Interviewer: The target is a serine hydrolase domain-containing protein from Dothideomycetes.

Target sequence: MQAQLVAHNLIIPLLTLQAAVRIELGDGHTYEYIDGTVSVQLAPEMKGLFPATGDYFDYYSSQNDSKIKALEDLGAFIENEGPYDGILGFSHGAALAAAYMVREAQHNPTKHLVEPAFKVAIFYSSIGVVDPSHLLEHGTERWLSGSEGPLIQIPTAHIWGKNDDEWSKASNEVAMLCESTKRSVFIHNGGHEIPGSKDRAGLYGTVHAIRRAIDDAFSFQVA

Starting minibinder: MEKLREAQRKAYDIADYFLDNYIKNSGKYPEEDLDKAEALIDKLLALIRSAKTEEDFEDVEDALQELKDFLEDNFEGFEEWYESQ

Predicted complex (target, then binder):
């Protein structure tokens, strides 16, 4: 079985860290990357890892119209270029992926359970998730709480840093939106970052969580 | 199928709930022992994914036992943790 992941490629230098994870996951996967459409400054914790002069993009800004457009663009991309086996997102891209899956559950609840848009999802350092139906209907933000879970019923992996002072709570809230018997969580000792090859323990824990979610999604399907 | 599913669960429980936590909480990990433990986990998972016959399952059980023996010998607290599961 071959898994395809839709990755939100916010920063070109992060491909090096993605390569380390891809090497550990093996060559049975294919990846499609979606560039962000909104230019942003680097998060402070990432500046030491990336060129200061590079352009950096995010999938959406803080404006509600930008968030609605990002959801619509993701949906159109999946419809036109899919299907995909899984989705992977970092930071804002993780929140966008979660919002998309929640929207699919809200819009097509029977189909979501029988034919989900993705078989597996991977969330790196997610920020908070806005209720997509509320956003689309009212144009205002209502932040989803983990107590509203489970809203995402597929296998998931969640990776975040315990020292991500700004977003570790939000990452945990996103994990709580996912079915507890199917989620895999790894919390590393860093901040708002993806563990690289120089952090063997962080890399291994990340790969364990991702592999567990993939195996949960694809192994022993008939049982 | 149930034997393979249980072996996979055991492999991931060891990786996620013992090894990752041991490293995170202790702050001490011999790099050579961590690399060996990871190699044994990778070997076990690969055997599980490719297993088709009862002979293959015997290889899975042998790999699982090799992993357990290595952890018992080199990682403090593994036996107690495993018995509590």
């Amino acid at each position: 079985m071959q898994a395809q992941l839709v990755a939100h490629n916010l920063i070109i230098p992060l491909l090096t860290l993605q390569a380390a994870v891809r090497i550990e996951l093996g060559d049975g996967h294919t990846y499609e990357y979606i560039d962000g459409t909104v230019s942003v400054q680097l998060a402070p914790e990432m500046k030491g890892l990336f060129p200061a002069t590079g352009d950096y993009f995010d999938y959406y800004s803080s404006q509600n119209d930008s968030k609605i457009k990002a959801l619509e663009d993701l949906g159109a991309f999946i419809e036109n270029e899919g299907p995909y086996d899984g989705i992977l997102g970092f930071s804002h891209g993780a929140a966008l992926a979660a919002a998309y899956m929640v929207r699919e559950a809200q819009h097509n609840p029977t189909k979501h359970l029988v034919e989900p848009a993705f078989k597996v999802a991977i969330f790196y350092s997610s920020i908070g998730v806005v209720d997509p139906s509320h956003l689309l209907e009212h144009g205002t933000e209502r932040w989803l709480s983990g107590s509203e879970g489970p809203l995402i019923q597929i296998p998931t992996a969640h990776i975040w840093g315990k020292n991500d002072d700004e977003w570790s709570k939000a990452s945990n809230e996103v994990a709580m939106l996912c079915e507890s018997t199917k989620r895999s969580v790894f919390i590393h000792n860093g901040g708002h970052e993806i563990p690289g090859s120089k952090d063997r323990a962080g890399l291994y824990g990340t790969v364990h969580a991702i592999r567990r979610a993939i195996d949960d999604a694809f192994s022993f399907q008939v049982a | 199928m149930e034997k393979l599913r249980e072996a996979q669960r055991k492999a991931y429980d060891i990786a996620d709930y013992f090894l990752d936590n041991y490293i995170k909480n202790s702050g001490k990990y011999p790099e050579e022992d961590l690399d060996k433990a990871e190699a044994l986990i990778d070997k076990l998972l690969a055997l599980i994914r490719s297993a088709k016959t009862e002979e293959d399952f015997e290889d899975v059980e042998d790999a699982l036992q090799e992993l357990k023996d290595f952890l018992e010998d080199n990682f403090e607290g593994f036996e107690e943790w495993y018995e509590s599961q």

Designer: All structures and binding effects here are computed predictions, not laboratory measurements.

Interviewer: The first round is R5M, in the binder's first helix. What happens?

Designer: The predicted effect is negative, so the starting design remains our reference. Arginine and methionine both rest against the target's F220. The edit removes a positive charge, but the contacts don't explain the loss.

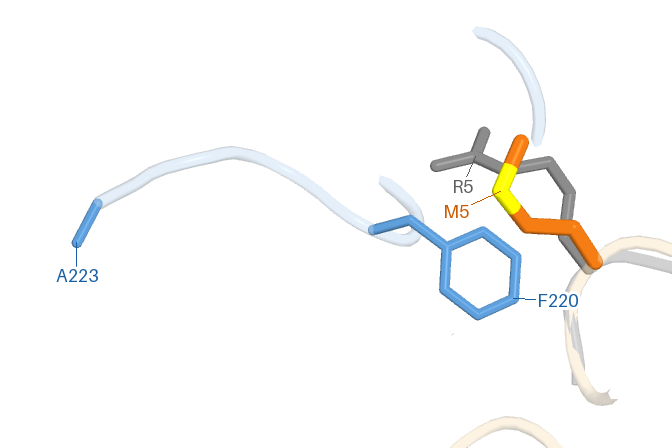
Binder edit R5M beside target F220 and A223, with the old side chain gray, the new one orange and target residues blue. These views use one predicted model apiece and draw its polar contacts as dashes; the discussion ignores those that don't recur across predictions.

Interviewer: What about D16R/D20L/D35A/E76D, spread over the first two helices and a loop?

Designer: It is strongly disfavored by the calculation and dropped. In the reference, binder D16 and D35 form salt bridges with target R212 and R200, respectively, and binder D20 hydrogen-bonds to target H208. Binder E76 has no lasting partner. The variant cannot be placed reliably. Removing acids that face arginines is a plausible cause, though no edit is isolated.

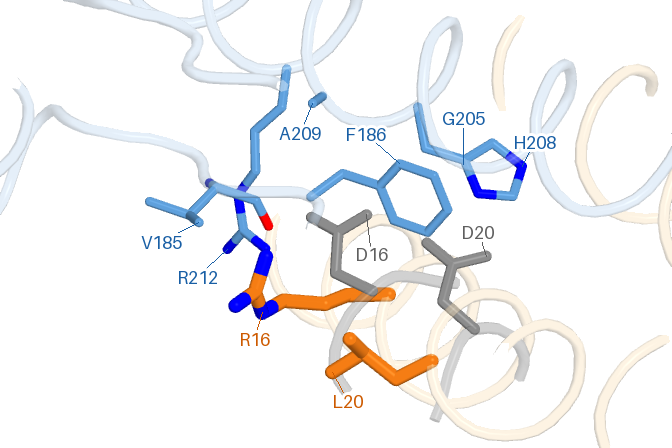
D16R and D20L, overlaid on the reference pose, with target V185, F186, G205, H208, A209 and R212.

Interviewer: How does I48Q, in the second helix, fare?

Designer: It is predicted to be tolerated, without a gain, so the reference stays. Isoleucine only grazes target F220, and glutamine makes no consistent contact. The binder shifts, giving up contacts with target F186 and H208 while gaining others with Y204 and R212, which may even out.

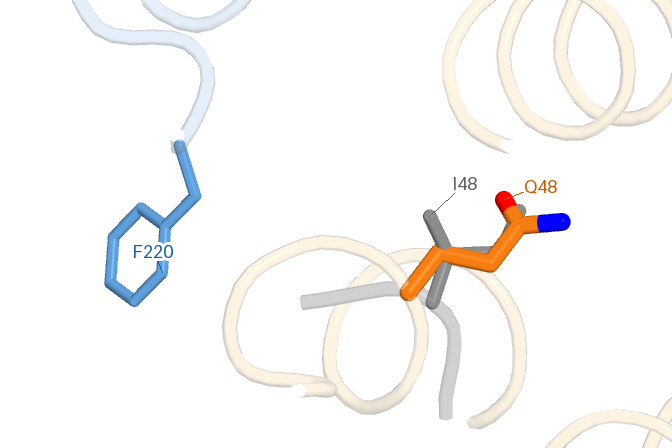
I48Q beside target F220.

Interviewer: And L19N, in the first helix?

Designer: It outperforms in silico and becomes the reference. Leucine has no stable partner, whereas asparagine hydrogen-bonds to the backbone of target A201 and nestles against A201 and Y204. The pose shifts too, bringing binder I23 against target R200 and taking binder D20 away from target F186 and H208. A short amide can bond to exposed backbone, which probably helps anchor this part of the helix.

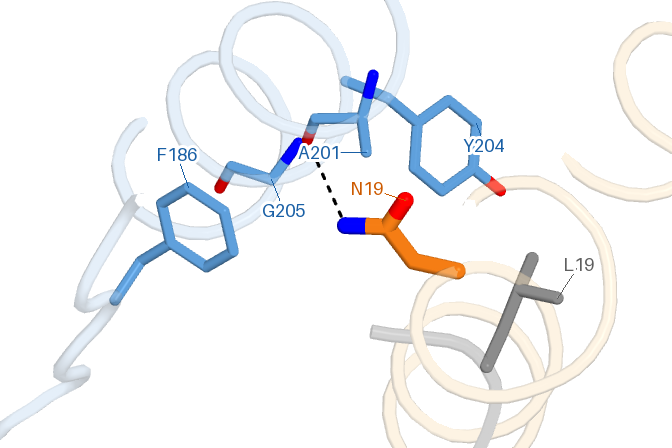
L19N with target F186, A201, Y204 and G205.

Interviewer: What does the charge reversal R9E do in that helix?

Designer: The predicted effect is neutral, and it isn't kept. The binder's arginine makes no sustained contact, and glutamate merely brushes target R212. An opposite charge nearby doesn't guarantee a salt bridge.

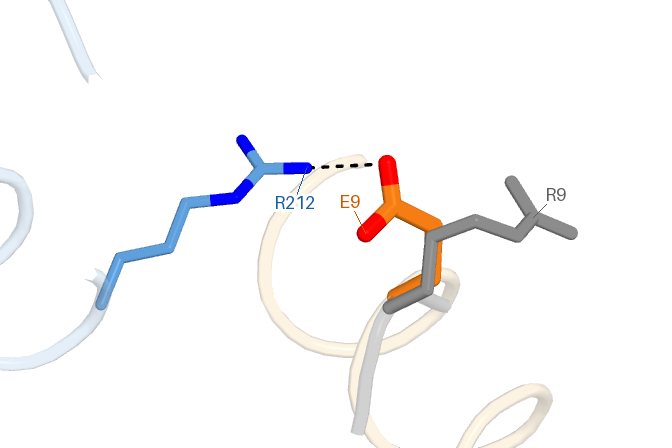
R9E beside target R212.

Interviewer: Next is R5N/N19I/K24A/L45T, across the first two helices.

Designer: That is computed to be very unfavorable, and the reference stands. Binder I19 lies against target F186, Y204, G205 and H208, but its side chain cannot hydrogen-bond to A201. Binder A24 loses contact with target A201, binder T45 loses a faint touch on target H208, and binder N5 settles against target F220. I suspect the missing hydrogen bond, but the edits come together.

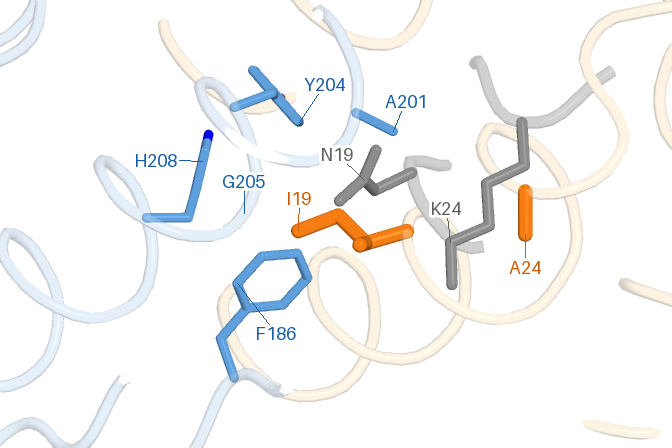
N19I and K24A with target F186, A201, Y204, G205 and H208.

Interviewer: What of R9N/Y12H/E31R/R49Q, in the same two helices?

Designer: It is predicted to be severely damaging and is discarded. In the reference, binder Y12 sits among target H208, R211, R212 and D215, while binder E31 pairs with target R200 and binder R49 with target D215. The variant has no dependable pose. Disrupting any of those could contribute, as could placing an arginine opposite R200.

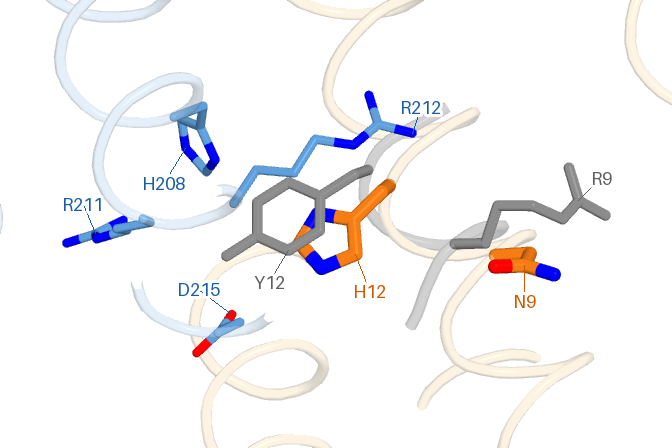
Y12H and R9N, overlaid on the reference pose, with target H208, R211, R212 and D215.

Interviewer: And a single edit in the second helix, R49H?

Designer: It underperforms in silico by a wide margin, so arginine stays. Binder R49 forms a salt bridge with target D215, despite lying near the target's positive R211. Histidine only skims target D215 and S219. Being shorter and mostly uncharged, it likely cannot replace that pairing.

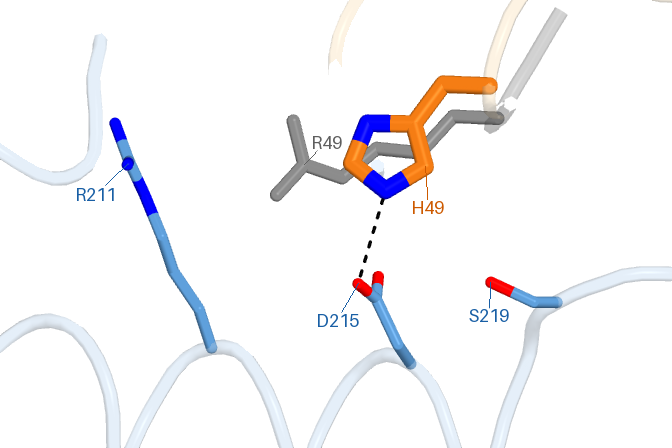
R49H with target R211, D215 and S219.

Interviewer: What happens with Y12Q, in the first helix?

Designer: The predicted effect is strongly negative, and tyrosine is retained. Its ring lies against target H208, R211, R212 and D215, and the residue hydrogen-bonds to D215 and the backbone of R211 and R212. With glutamine, the binder's placement becomes uncertain. Glutamine can make hydrogen bonds, so polarity alone seems insufficient.

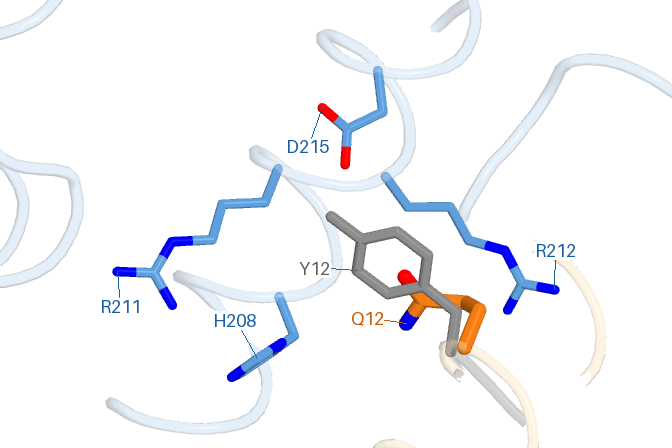
Y12Q, overlaid on the reference pose, with target H208, R211, R212 and D215.

Interviewer: How about D42G, in the second helix?

Designer: It is disfavored by the calculation and left behind. The aspartate forms a salt bridge with target R211, which glycine hardly reaches. The pose moves, and binder Y12, A15 and N19 lose some packing. The lost charge may be responsible, and glycine also tends to loosen helices.

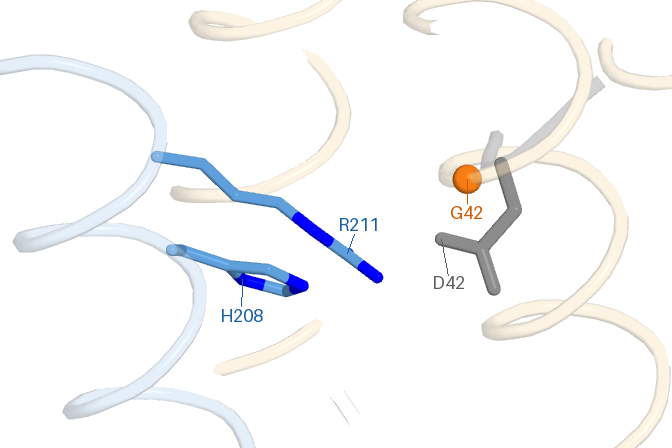
D42G with target H208 and R211.

Interviewer: What does R9N do by itself in the first helix?

Designer: It is computed to be favorable and joins L19N in the reference. Asparagine lightly touches target R212, where arginine has no persistent contact. That is a thin explanation, and removing positive charge can't be the whole story, since R9E is neutral. R9N is also in the disfavored set with Y12H, so a combination can hide a useful edit.

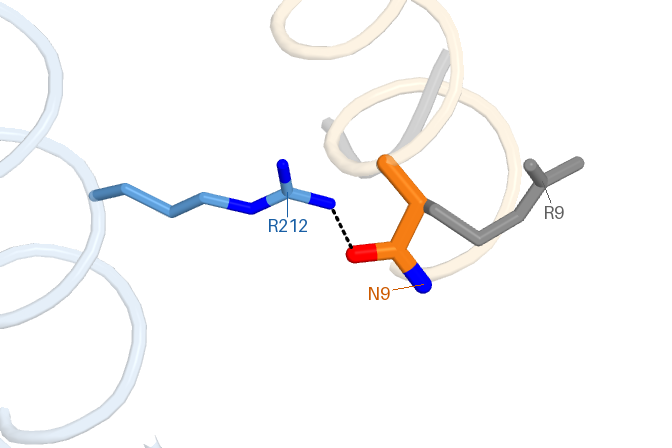
R9N beside target R212.

Interviewer: And Y12L, a turn along that helix?

Designer: It is heavily disfavored by the calculation, so the reference holds. The tyrosine's network around target R211, R212 and D215 gives way to an unreliable pose. Leucine is hydrophobic but has neither ring nor hydroxyl. Together with Y12Q, this suggests the site needs tyrosine's combination of reach, flat surface and hydrogen bonding.

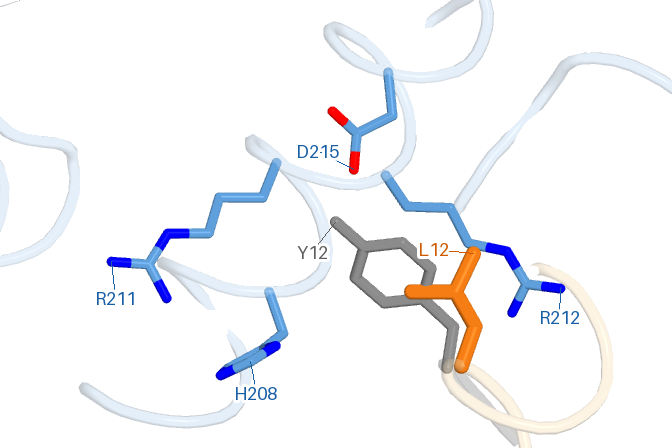
Y12L, overlaid on the reference pose, with target H208, R211, R212 and D215.

Interviewer: What comes of A15W, also in the first helix?

Designer: It is predicted to be highly damaging and isn't adopted. Alanine fits against target Y204 and H208. Tryptophan keeps those partners, hydrogen-bonds to Y204 and reaches target R211. However, binder N19 loses its hold on target A201, and binder I23 leaves target R200. The bulk seems to gain local contacts by prying its neighbors away.

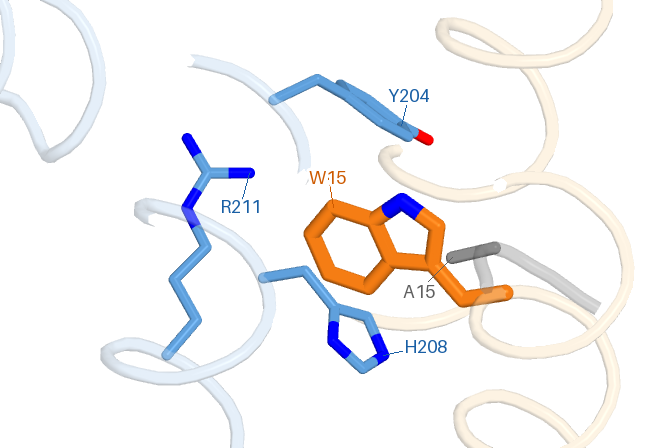
A15W with target Y204, H208 and R211.

Interviewer: This round has Q8M/Y17F/K24A in the first helix, together with D59K in the third.

Designer: The set is predicted to be advantageous and becomes the reference. Binder M8 lies against target D215 and F220, as glutamine does, and its nonpolar chain may suit the aromatic ring. K24A weakens contact with target A201, while binder positions 17 and 59 have no steady partners before or after. Elsewhere, binder R5 gains a salt bridge with target D216. No single edit can take the credit.

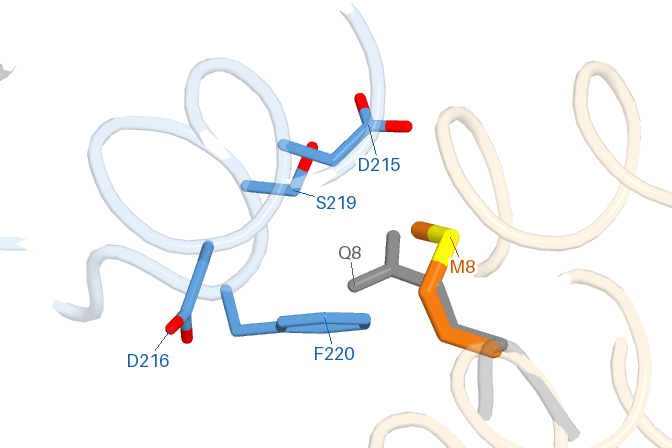
Q8M with target D215, D216, S219 and F220.

Interviewer: How does N19F, in the first helix, compare?

Designer: It falls far short of the reference in silico, so asparagine stays. Phenylalanine leans on target Y204 and H208 but gives up the backbone bond to A201. Binder R5, N9 and I23 also lose their links to target D216, R212 and R200, respectively. As with leucine and isoleucine here, a hydrophobic side chain appears a poor substitute for the amide.

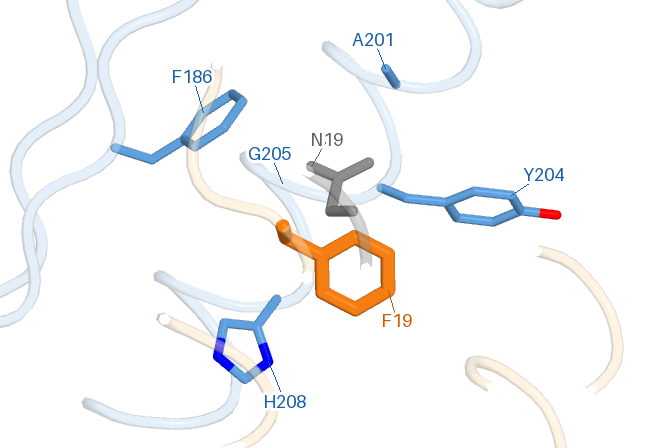
N19F with target F186, A201, Y204, G205 and H208.

Interviewer: And E38D, in the second helix?

Designer: It is computed to be about neutral and isn't carried forward. Glutamate forms a salt bridge with target R200 and touches target Y204. The shorter aspartate hydrogen-bonds to Y204 instead, and binder L34 loses contact with R200. The new bond may offset those losses.

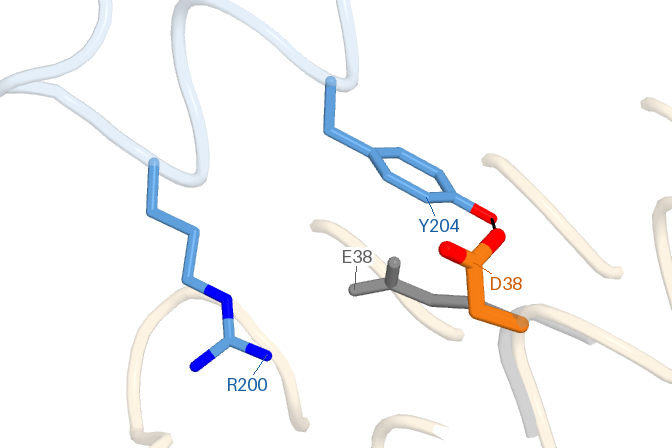
E38D with target R200 and Y204.

Interviewer: Which design is best overall?

Designer: The one carrying Q8M/R9N/Y17F/L19N/K24A/D59K. It far outperforms the start in silico, and its interface is predicted with confidence.

Final sequence: MEKLREAMNKAYDIADFFNDNYIANSGKYPEEDLDKAEALIDKLLALIRSAKTEEDFEKVEDALQELKDFLEDNFEGFEEWYESQ

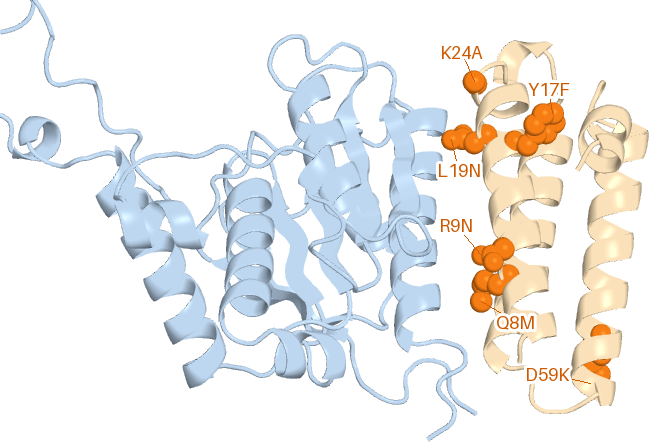
The whole final complex, with the target pale blue, the binder pale orange and side chains that differ from the start as orange spheres.

Interviewer: What does this target want from a binder?

Designer: The predictions favor two helices lying along the target's charged helical stretch from R200 to D216. On the binder, they favor tyrosine at 12, for packing and hydrogen bonds around target R211 and D215, and asparagine at 19, for the backbone of target A201. Arginine at binder 49 should meet target D215, and aspartate at binder 42 should meet target R211. Asparagine is also preferred at binder 9, where it hydrogen-bonds to target R212 in the final model.

With less direct support, they favor acids at binder 13 and 16 facing target R212, acids at 35 and 38 facing target R200, and nonpolar side chains around target F220, with binder R5 alongside reaching target D216.

They disfavor replacing the binder's Y12, removing its salt bridges at 42 or 49, and putting a bulky residue at 15 or a hydrophobic one at 19.